Side-chain swaps in a minibinder against a MADF domain-containing protein

The target is a MADF domain-containing protein from Papilionoidea.

Target sequence: MAKWSEDKTIKFVSEYVVHKCLWNFKNHLYKNKQARHSSYTAIKEAMDIPGLDVNAVITEIKNIRSTYSQEVKKINDSMKSGAGADSIYRPSVKWFDILHDVLRSVNLENRRRVIWYDFFLT

Starting binder sequence: MTALERIRELIAEHPRYKPSFLALGVDVDVDDESTFREALELAVEYAPDDDDNDAEILDIARQLLAAQ

The predicted pose of the binder on its target:
């Protein structure tokens, strides 16, 4: 898929985060395939990009989540190097804060004493 | 062969698996087998199965966890 502009990617992430069943494992519709498909369709329609289909929306969400995970890893690695607060890695992707704001409120590793809390506490 | 070594071989043959696993929260670049297996367990438990690629990746994850 052709790379989107920064503004389109911000719009995409902003649309993604309003559909809690797609990322909030505590949402009662999280495992509901019909609700998830409806959410993907709504994102596709809101983006209004010629040729964008549901499969491309699913793929782009996976790319966004993968990039997000890599950015969190860079932050965690920079904190473990013993560098001062001014040396802690700060993500440059403009949508990071949008996604991070909703994901930090949801404990994705609830069973394992959430790595996300260690990120903020250390 | 460890689960981590096995998935790296699969990624060498099928490069698209790497972003697929990362999207499910499974980092294949870790050095620690225990950390990798924990990520696989979380993915199998919490990851949705939205398309044929997710089903394929989750099947691989289950097979890696079941190996003794």
């Amino acid at each position: 898929m052709a790379k989107w502009s920064e503004d389109k990617t911000i719009k995409f992430v902003s649309e993604y985060v309003v559909h809690k069943c797609l990322w909030n494992f505590k949402n009662h519709l999280y495992k509901n395939k019909q609700a998830r498909h409806s959410s993907y369709t709504a994102i596709k329609e809101a983006m209004d990009i010629p040729g964008l289909d549901v499969n491309a929306v699913i793929t782009e969400i996976k790319n966004i989540r993968s990039t997000y995970s890599q950015e969190v890893k860079k932050i965690n690695d920079s904190m473990k190097s013993g560098a001062g607060a001014d040396s802690i890695y700060r993500p440059s992707v403009k949508w990071f804060d949008i996604l991070h704001d909703v994901l930090r409120s949801v404990n994705l590793e609830n069973r394992r004493r959430v790595i996300w809390y260690d990120f903020f506490l250390t | 062969m460890t689960a981590l070594e096995r998935i790296r071989e699969l990624i060498a043959e099928h490069p698209r698996y790497k972003p697929s696993f990362l999207a499910l929260g499974v980092d294949v670049d870790v050095d620690d087998e225990s950390t990798f297996r924990e990520a696989l367990e979380l993915a199998v438990e919490y990851a949705p199965d939205d398309d044929d690629n997710d089903a394929e990746i989750l099947d691989i994850a289950r097979q890696l966890l079941a190996a003794q």

Every structure and every effect on binding described here is predicted by computation, not measured.

The first variant, E38M/A47Q/D50E, is far less likely to bind than the starting design, by the model. In the starting binder, Glu38 on helix 3 forms a salt bridge with target Arg112, and Ala47 in the following loop makes a backbone hydrogen bond to target Lys31. Binder Asp50 lies against target Arg36 and Tyr40, pairing with the arginine's charge and hydrogen bonding to the tyrosine. The variant has no reliable placement on the target, and the swaps cannot be judged separately. The starting sequence remains the working design.

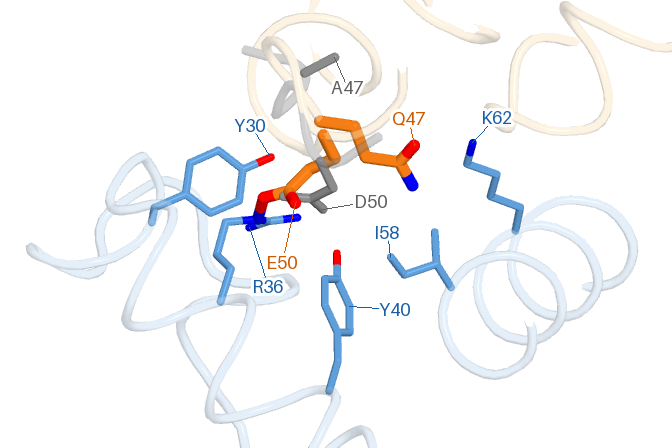
Binder swaps D50E and A47Q, with old side chains in gray, new ones in orange, and target residues including Tyr30, Arg36 and Tyr40 in blue. Each close-up shows one of several predicted models, with close polar atoms joined by dashes; some don't hold up in repeat predictions, and the text doesn't count them.

Y46D alone also makes binding much less likely in the model. Binder Tyr46, on helix 3, rests against target Phe25 and makes a backbone hydrogen bond to target Tyr30. With aspartate there, no dependable complex is predicted, plausibly because a small charged group cannot replace a ring against a nonpolar neighbor. The swap is dropped.

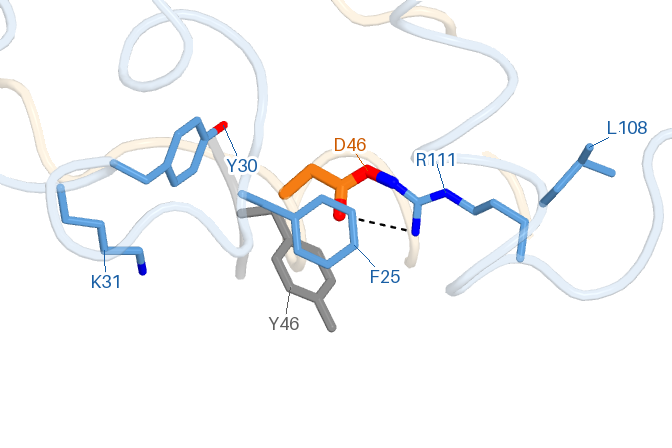
Binder swap Y46D near target Phe25, Tyr30 and Lys31.

With A23K/E45K, predicted binding is again far less likely. Binder Ala23 on helix 2 sits against target Lys62, while binder Glu45 on helix 3 grazes target Lys31. Each swap puts a positive charge near a target lysine, so repulsion may explain why the binder no longer finds a clear position. Neither is kept.

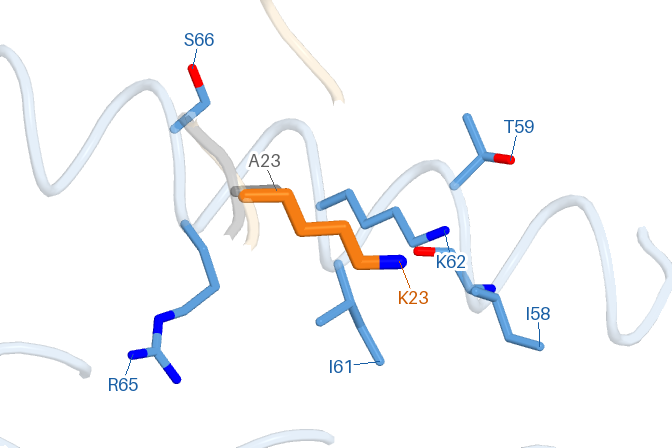
Binder swap A23K, laid onto the earlier design's pose, near target Lys62, Arg65 and Ser66.

The model rates D50G as far less likely to bind. Glycine removes the loop side chain that engages target Arg36 and Tyr40, and the binder's placement becomes uncertain. This single swap shows that binder Asp50 matters to the prediction, probably through its carboxylate, although glycine may also loosen the loop. The aspartate stays.

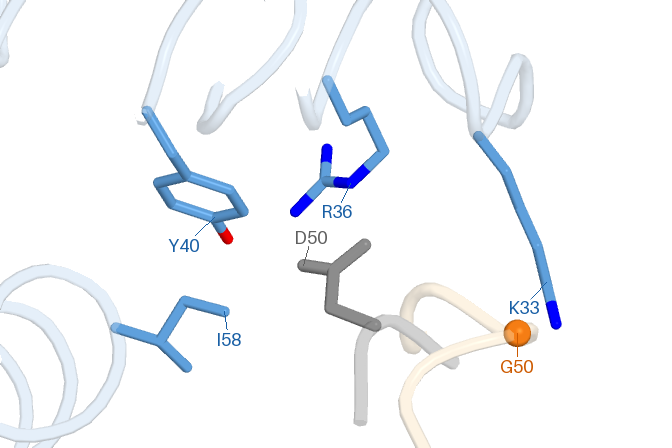
Binder swap D50G, overlaid on the earlier design's pose, with target Lys33, Arg36 and Tyr40.

E38A/L42M/Y46F, all on helix 3, lowers the modelled likelihood of binding. The binder gives up the Glu38 charge that pairs with target Arg112, the Leu42 side chain that skims target Glu109, and the hydroxyl of Tyr46. No trustworthy complex results, so keeping a ring for target Phe25 is not sufficient in this combination. The working design is unchanged.

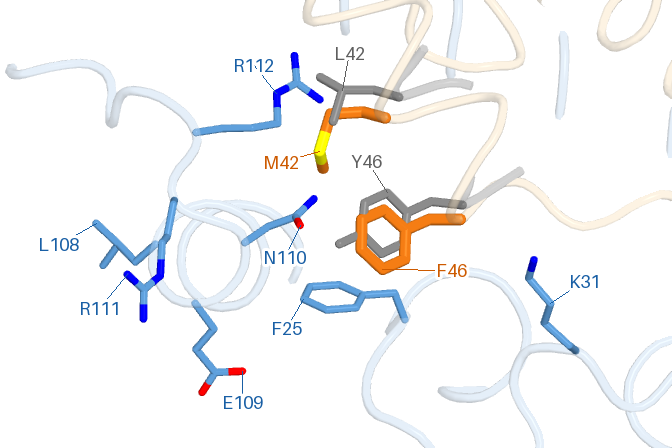
Binder swaps Y46F and L42M with target Phe25, Glu109 and Arg112.

P48V makes the design more likely to bind, by the model. In the binder's loop, Pro48 contacts only target Arg36, whereas Val48 also reaches target Tyr30 and Lys31. The branched hydrocarbon probably fits well against the ring and the aliphatic stems of these residues, and losing proline may let the backbone adjust. Val48 enters the working design.

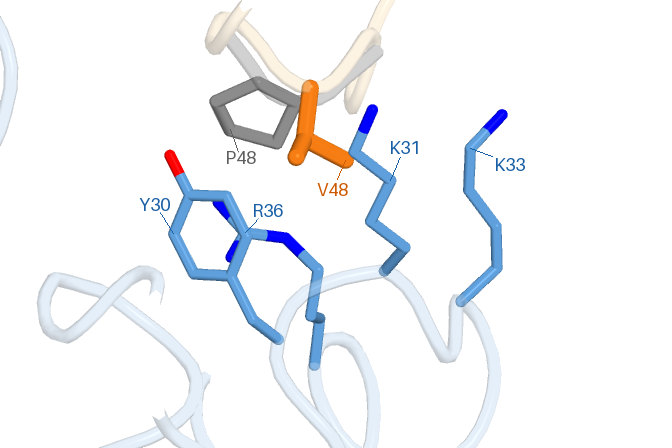
Binder swap P48V among target Tyr30, Lys31, Lys33 and Arg36.

G25Y/D49Q/D50Y is predicted to be much less likely to bind. Beforehand, binder Gly25 lightly touches target Ser69, binder Asp49 makes a backbone hydrogen bond to target Lys33, and binder Asp50 holds target Arg36 and Tyr40. The variant cannot be placed with confidence and is set aside. Loss of Asp50 could be enough, given D50G, but the other loop swaps may contribute.

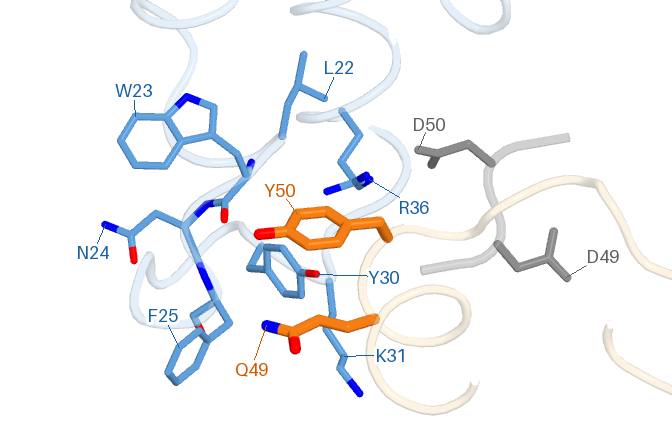
Binder swaps D50Y and D49Q, laid onto the earlier design's pose, near target Phe25, Tyr30, Lys31 and Arg36.

Binding becomes far less likely in the model with V48D. The contacts of binder Val48 with target Tyr30, Lys31 and Arg36 give way to an unresolved complex. Despite the positive charges nearby, this position appears to need nonpolar contact, which proline and valine both offer. Valine is retained.

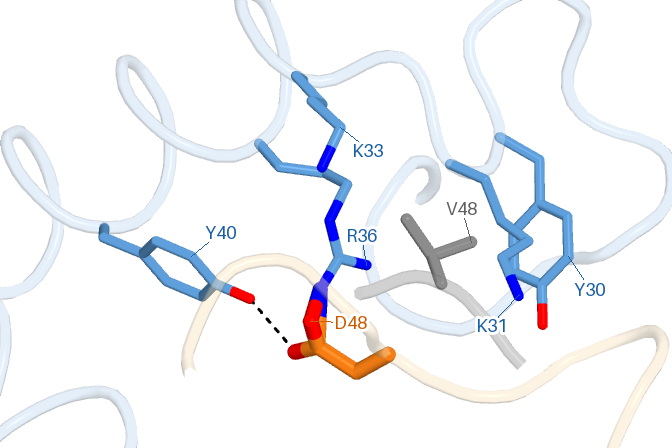
Binder swap V48D with target Tyr30, Lys31, Lys33 and Arg36.

N53E yields a design that the model finds far more likely to bind. On binder helix 4, Asn53 only brushes target Lys62, while Glu53 forms a salt bridge with it. The added charge and reach probably account for the gain, which comes even though binder Asp50 loses its close packing against target Arg36. Glu53 is carried forward.

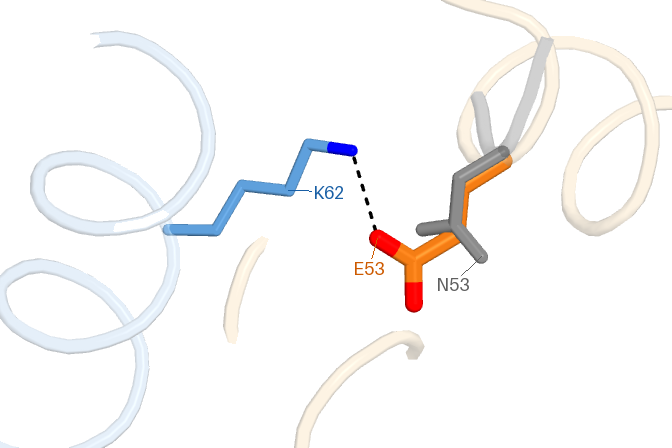
Binder swap N53E beside target Lys62.

P19D/L22Q/D54T raises the predicted likelihood of binding. On binder helix 2, Leu22 lies against target Ser66, Ser69 and Gln70; Gln22 keeps the backbone hydrogen bond to Ser69 and adds hydrogen bonds to Ser66 and Gln70. Binder Asp19 loses the backbone hydrogen bond that Pro19 makes to target Ser66, and binder Thr54 gives up the salt bridge of Asp54 to target Lys62. Elsewhere, binder Asp50 settles back against target Arg36, and binder Asp51 meets target Ile58. An amide may suit this polar stretch of target helix, but no swap can be credited alone. All three join the working design.

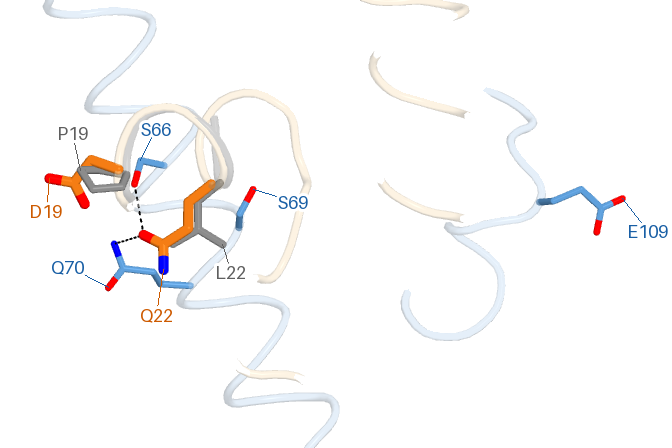
Binder swaps L22Q and P19D near target Ser66, Ser69 and Gln70.

Q22N/E38H/D51W leaves the binder far less likely to bind, according to the model. The shorter binder Asn22 still touches target Ser66 and Gln70 but no longer hydrogen bonds to them. Binder Trp51 leans on target Lys62 without the salt bridge of Asp51 or its contact with target Ile58, and position 38 has no stable partner before or after. Binder Val48 also loses target Lys31 and Lys33, and binder Asp49 its backbone bond to Lys33. These losses seem to outweigh a new hydrogen bond from binder Ser20 to target Lys62, and the variant is discarded.

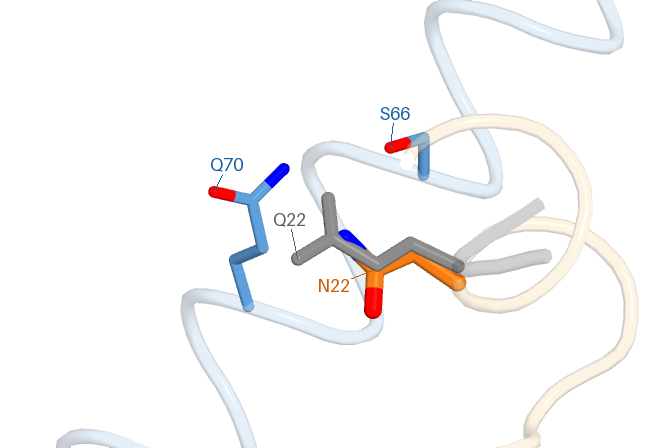
Binder swap Q22N with target Ser66 and Gln70.

For Q22I/G25V, the computed chance of binding falls sharply. The binder adopts a different pose, in which neither Ile22 nor Val25 holds a lasting contact, so the bonds from binder Gln22 to target Ser66, Ser69 and Gln70 are gone. A beta-branched residue may fit helix 2 poorly, or the loop may need the flexibility of Gly25. Neither swap is adopted.

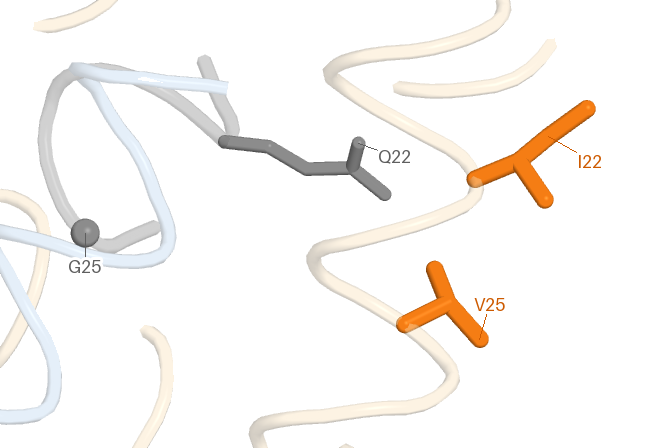
Binder swaps Q22I and G25V, with the old binder laid onto the new pose and no target residue close enough to draw.

E38A/I57Q is likewise much less likely to bind in the model. Neither binder position has a steady target partner beforehand, and afterward Ala38 merely grazes target Arg112. Farther away, binder Gln22 loses its hydrogen bond to target Ser66 and its packing against target Gln70, binder Ala23 leaves Ser66, and binder Thr54 gains a hydrogen bond to target Lys62. Contacts at the swapped sites do not explain the result, though a polar replacement for Ile57 might disturb how helix 4 sits in the binder. The working design stands.

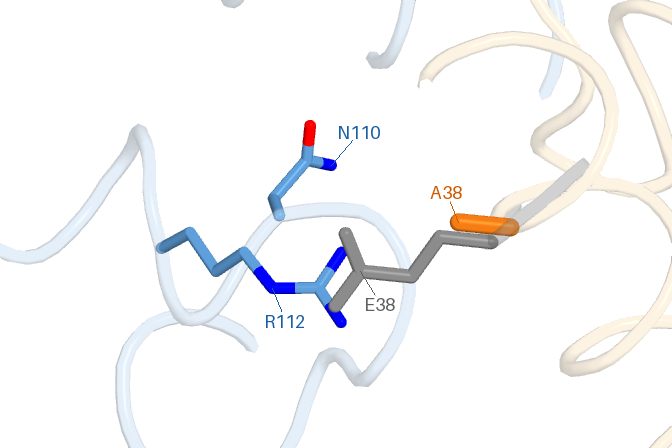
Binder swap E38A near target Asn110 and Arg112.

With Q22Y/L42R, the model judges binding more likely. Binder Tyr22 trades the glutamine's hydrogen bonds to target Ser66 and Gln70 for broad contact along target Ser66, Ser69, Gln70 and Lys73, keeping the backbone bond to Ser69. Binder Asp19 now hydrogen bonds to Ser66 and Gln70 instead. Binder Arg42, replacing a leucine with no steady partner, comes close to the like charge of target Arg113. The ring therefore seems the likelier source of the gain, although it is not tested alone. Both swaps are kept.

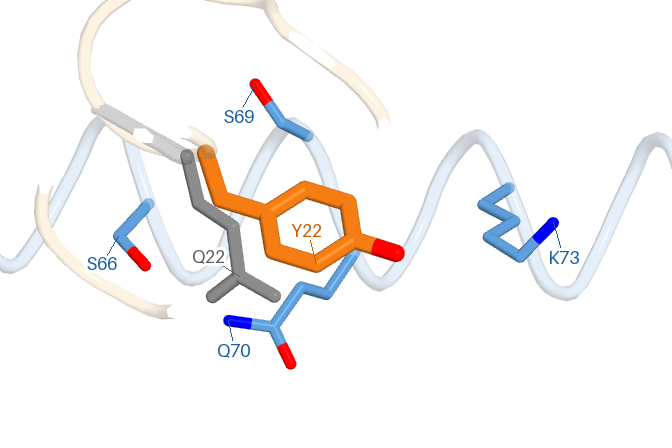
Binder swap Q22Y along target Ser66, Ser69, Gln70 and Lys73.

Y22D/V44A/E53D makes predicted binding far less likely. Binder Asp22 hydrogen bonds to target Gln70 but covers less of the target helix than the ring does, and the shorter binder Asp53 loses the salt bridge to target Lys62. Binder Asp19 loses its bonds to target Ser66 and Gln70, while binder Ser20 gains one to Lys62; position 44 has no steady contact either way. Reduced reach at positions 22 and 53 is a plausible cause, and the swaps are dropped.

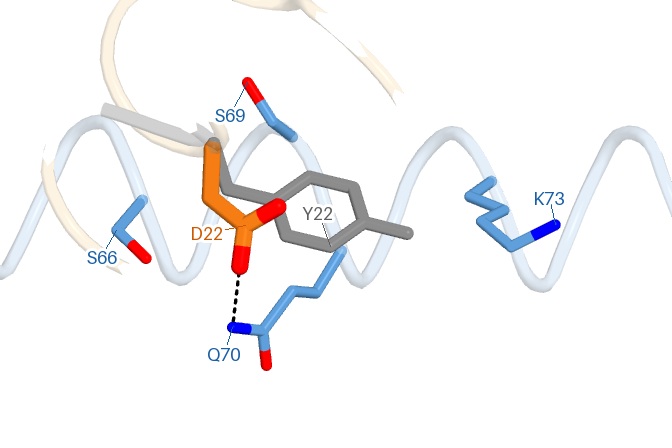
Binder swap Y22D with target Ser66, Ser69, Gln70 and Lys73.

V26I leaves the design about as likely to bind as before, by the model. Neither side chain at this binder loop position makes a persistent target contact, which fits the lack of effect from a conservative swap. Val26 stays.

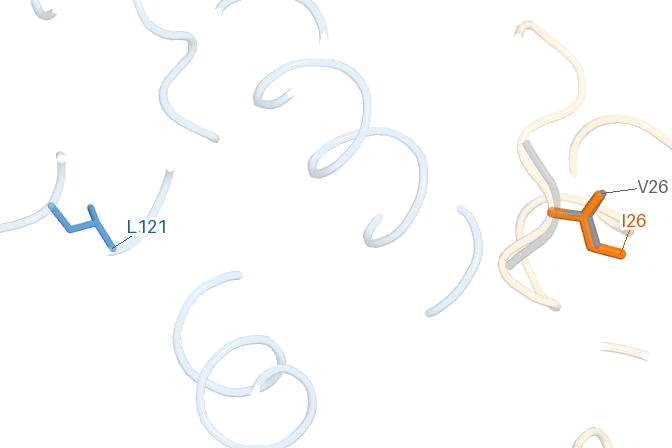
Binder swap V26I with target Leu121.

The A23Y variant is less likely to bind in the prediction. Binder Ala23 nestles against target Lys62 and Ser66, and tyrosine extends this contact to target Arg65, but binder Asp51 loses touch with target Ile58. The larger side chain may shift the neighboring interface, so alanine is retained.

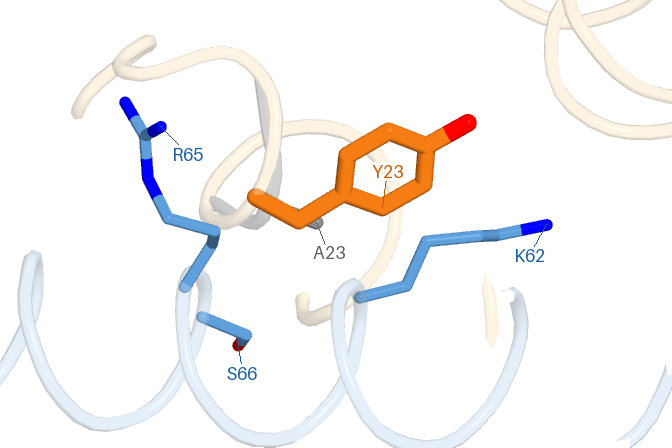
Binder swap A23Y beside target Lys62, Arg65 and Ser66.

The best design overall carries P19D/L22Y/L42R/P48V/N53E/D54T. By the model, it is far more likely to bind than the starting design, and its interface is predicted with confidence.

Final binder sequence: MTALERIRELIAEHPRYKDSFYALGVDVDVDDESTFREALERAVEYAVDDDDETAEILDIARQLLAAQ

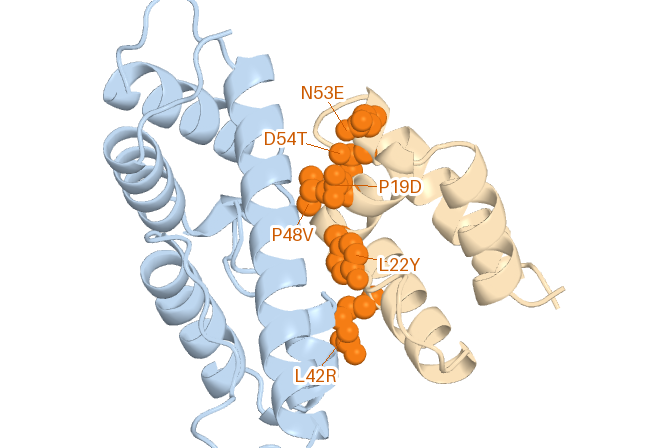
The whole final complex, with the target in pale blue, the binder in pale orange and side chains that differ from the start as orange spheres.

The predictions favor a binder that meets this basic target surface with well-placed acidic side chains: Asp50 for target Arg36 and Tyr40, Asp51 and the longer Glu53 for target Lys62, Asp49 for target Lys33, and Asp27 for target Lys73. They also favor a compact nonpolar residue at binder position 48 and Tyr46 against target Phe25. Single swaps support positions 46, 48, 50 and 53 directly. On helix 2, the preferred arrangement is a small Ala23 and, on the evidence of combined swaps, a broad Tyr22 along the target helix, with Asp19 hydrogen bonding to target Ser66 and Gln70. The predictions disfavor aspartate at binder positions 46 and 48, replacement of Asp50 and bulk at position 23. Less directly, they argue against shortening the side chains at 22 and 53 or placing new lysines beside those of the target.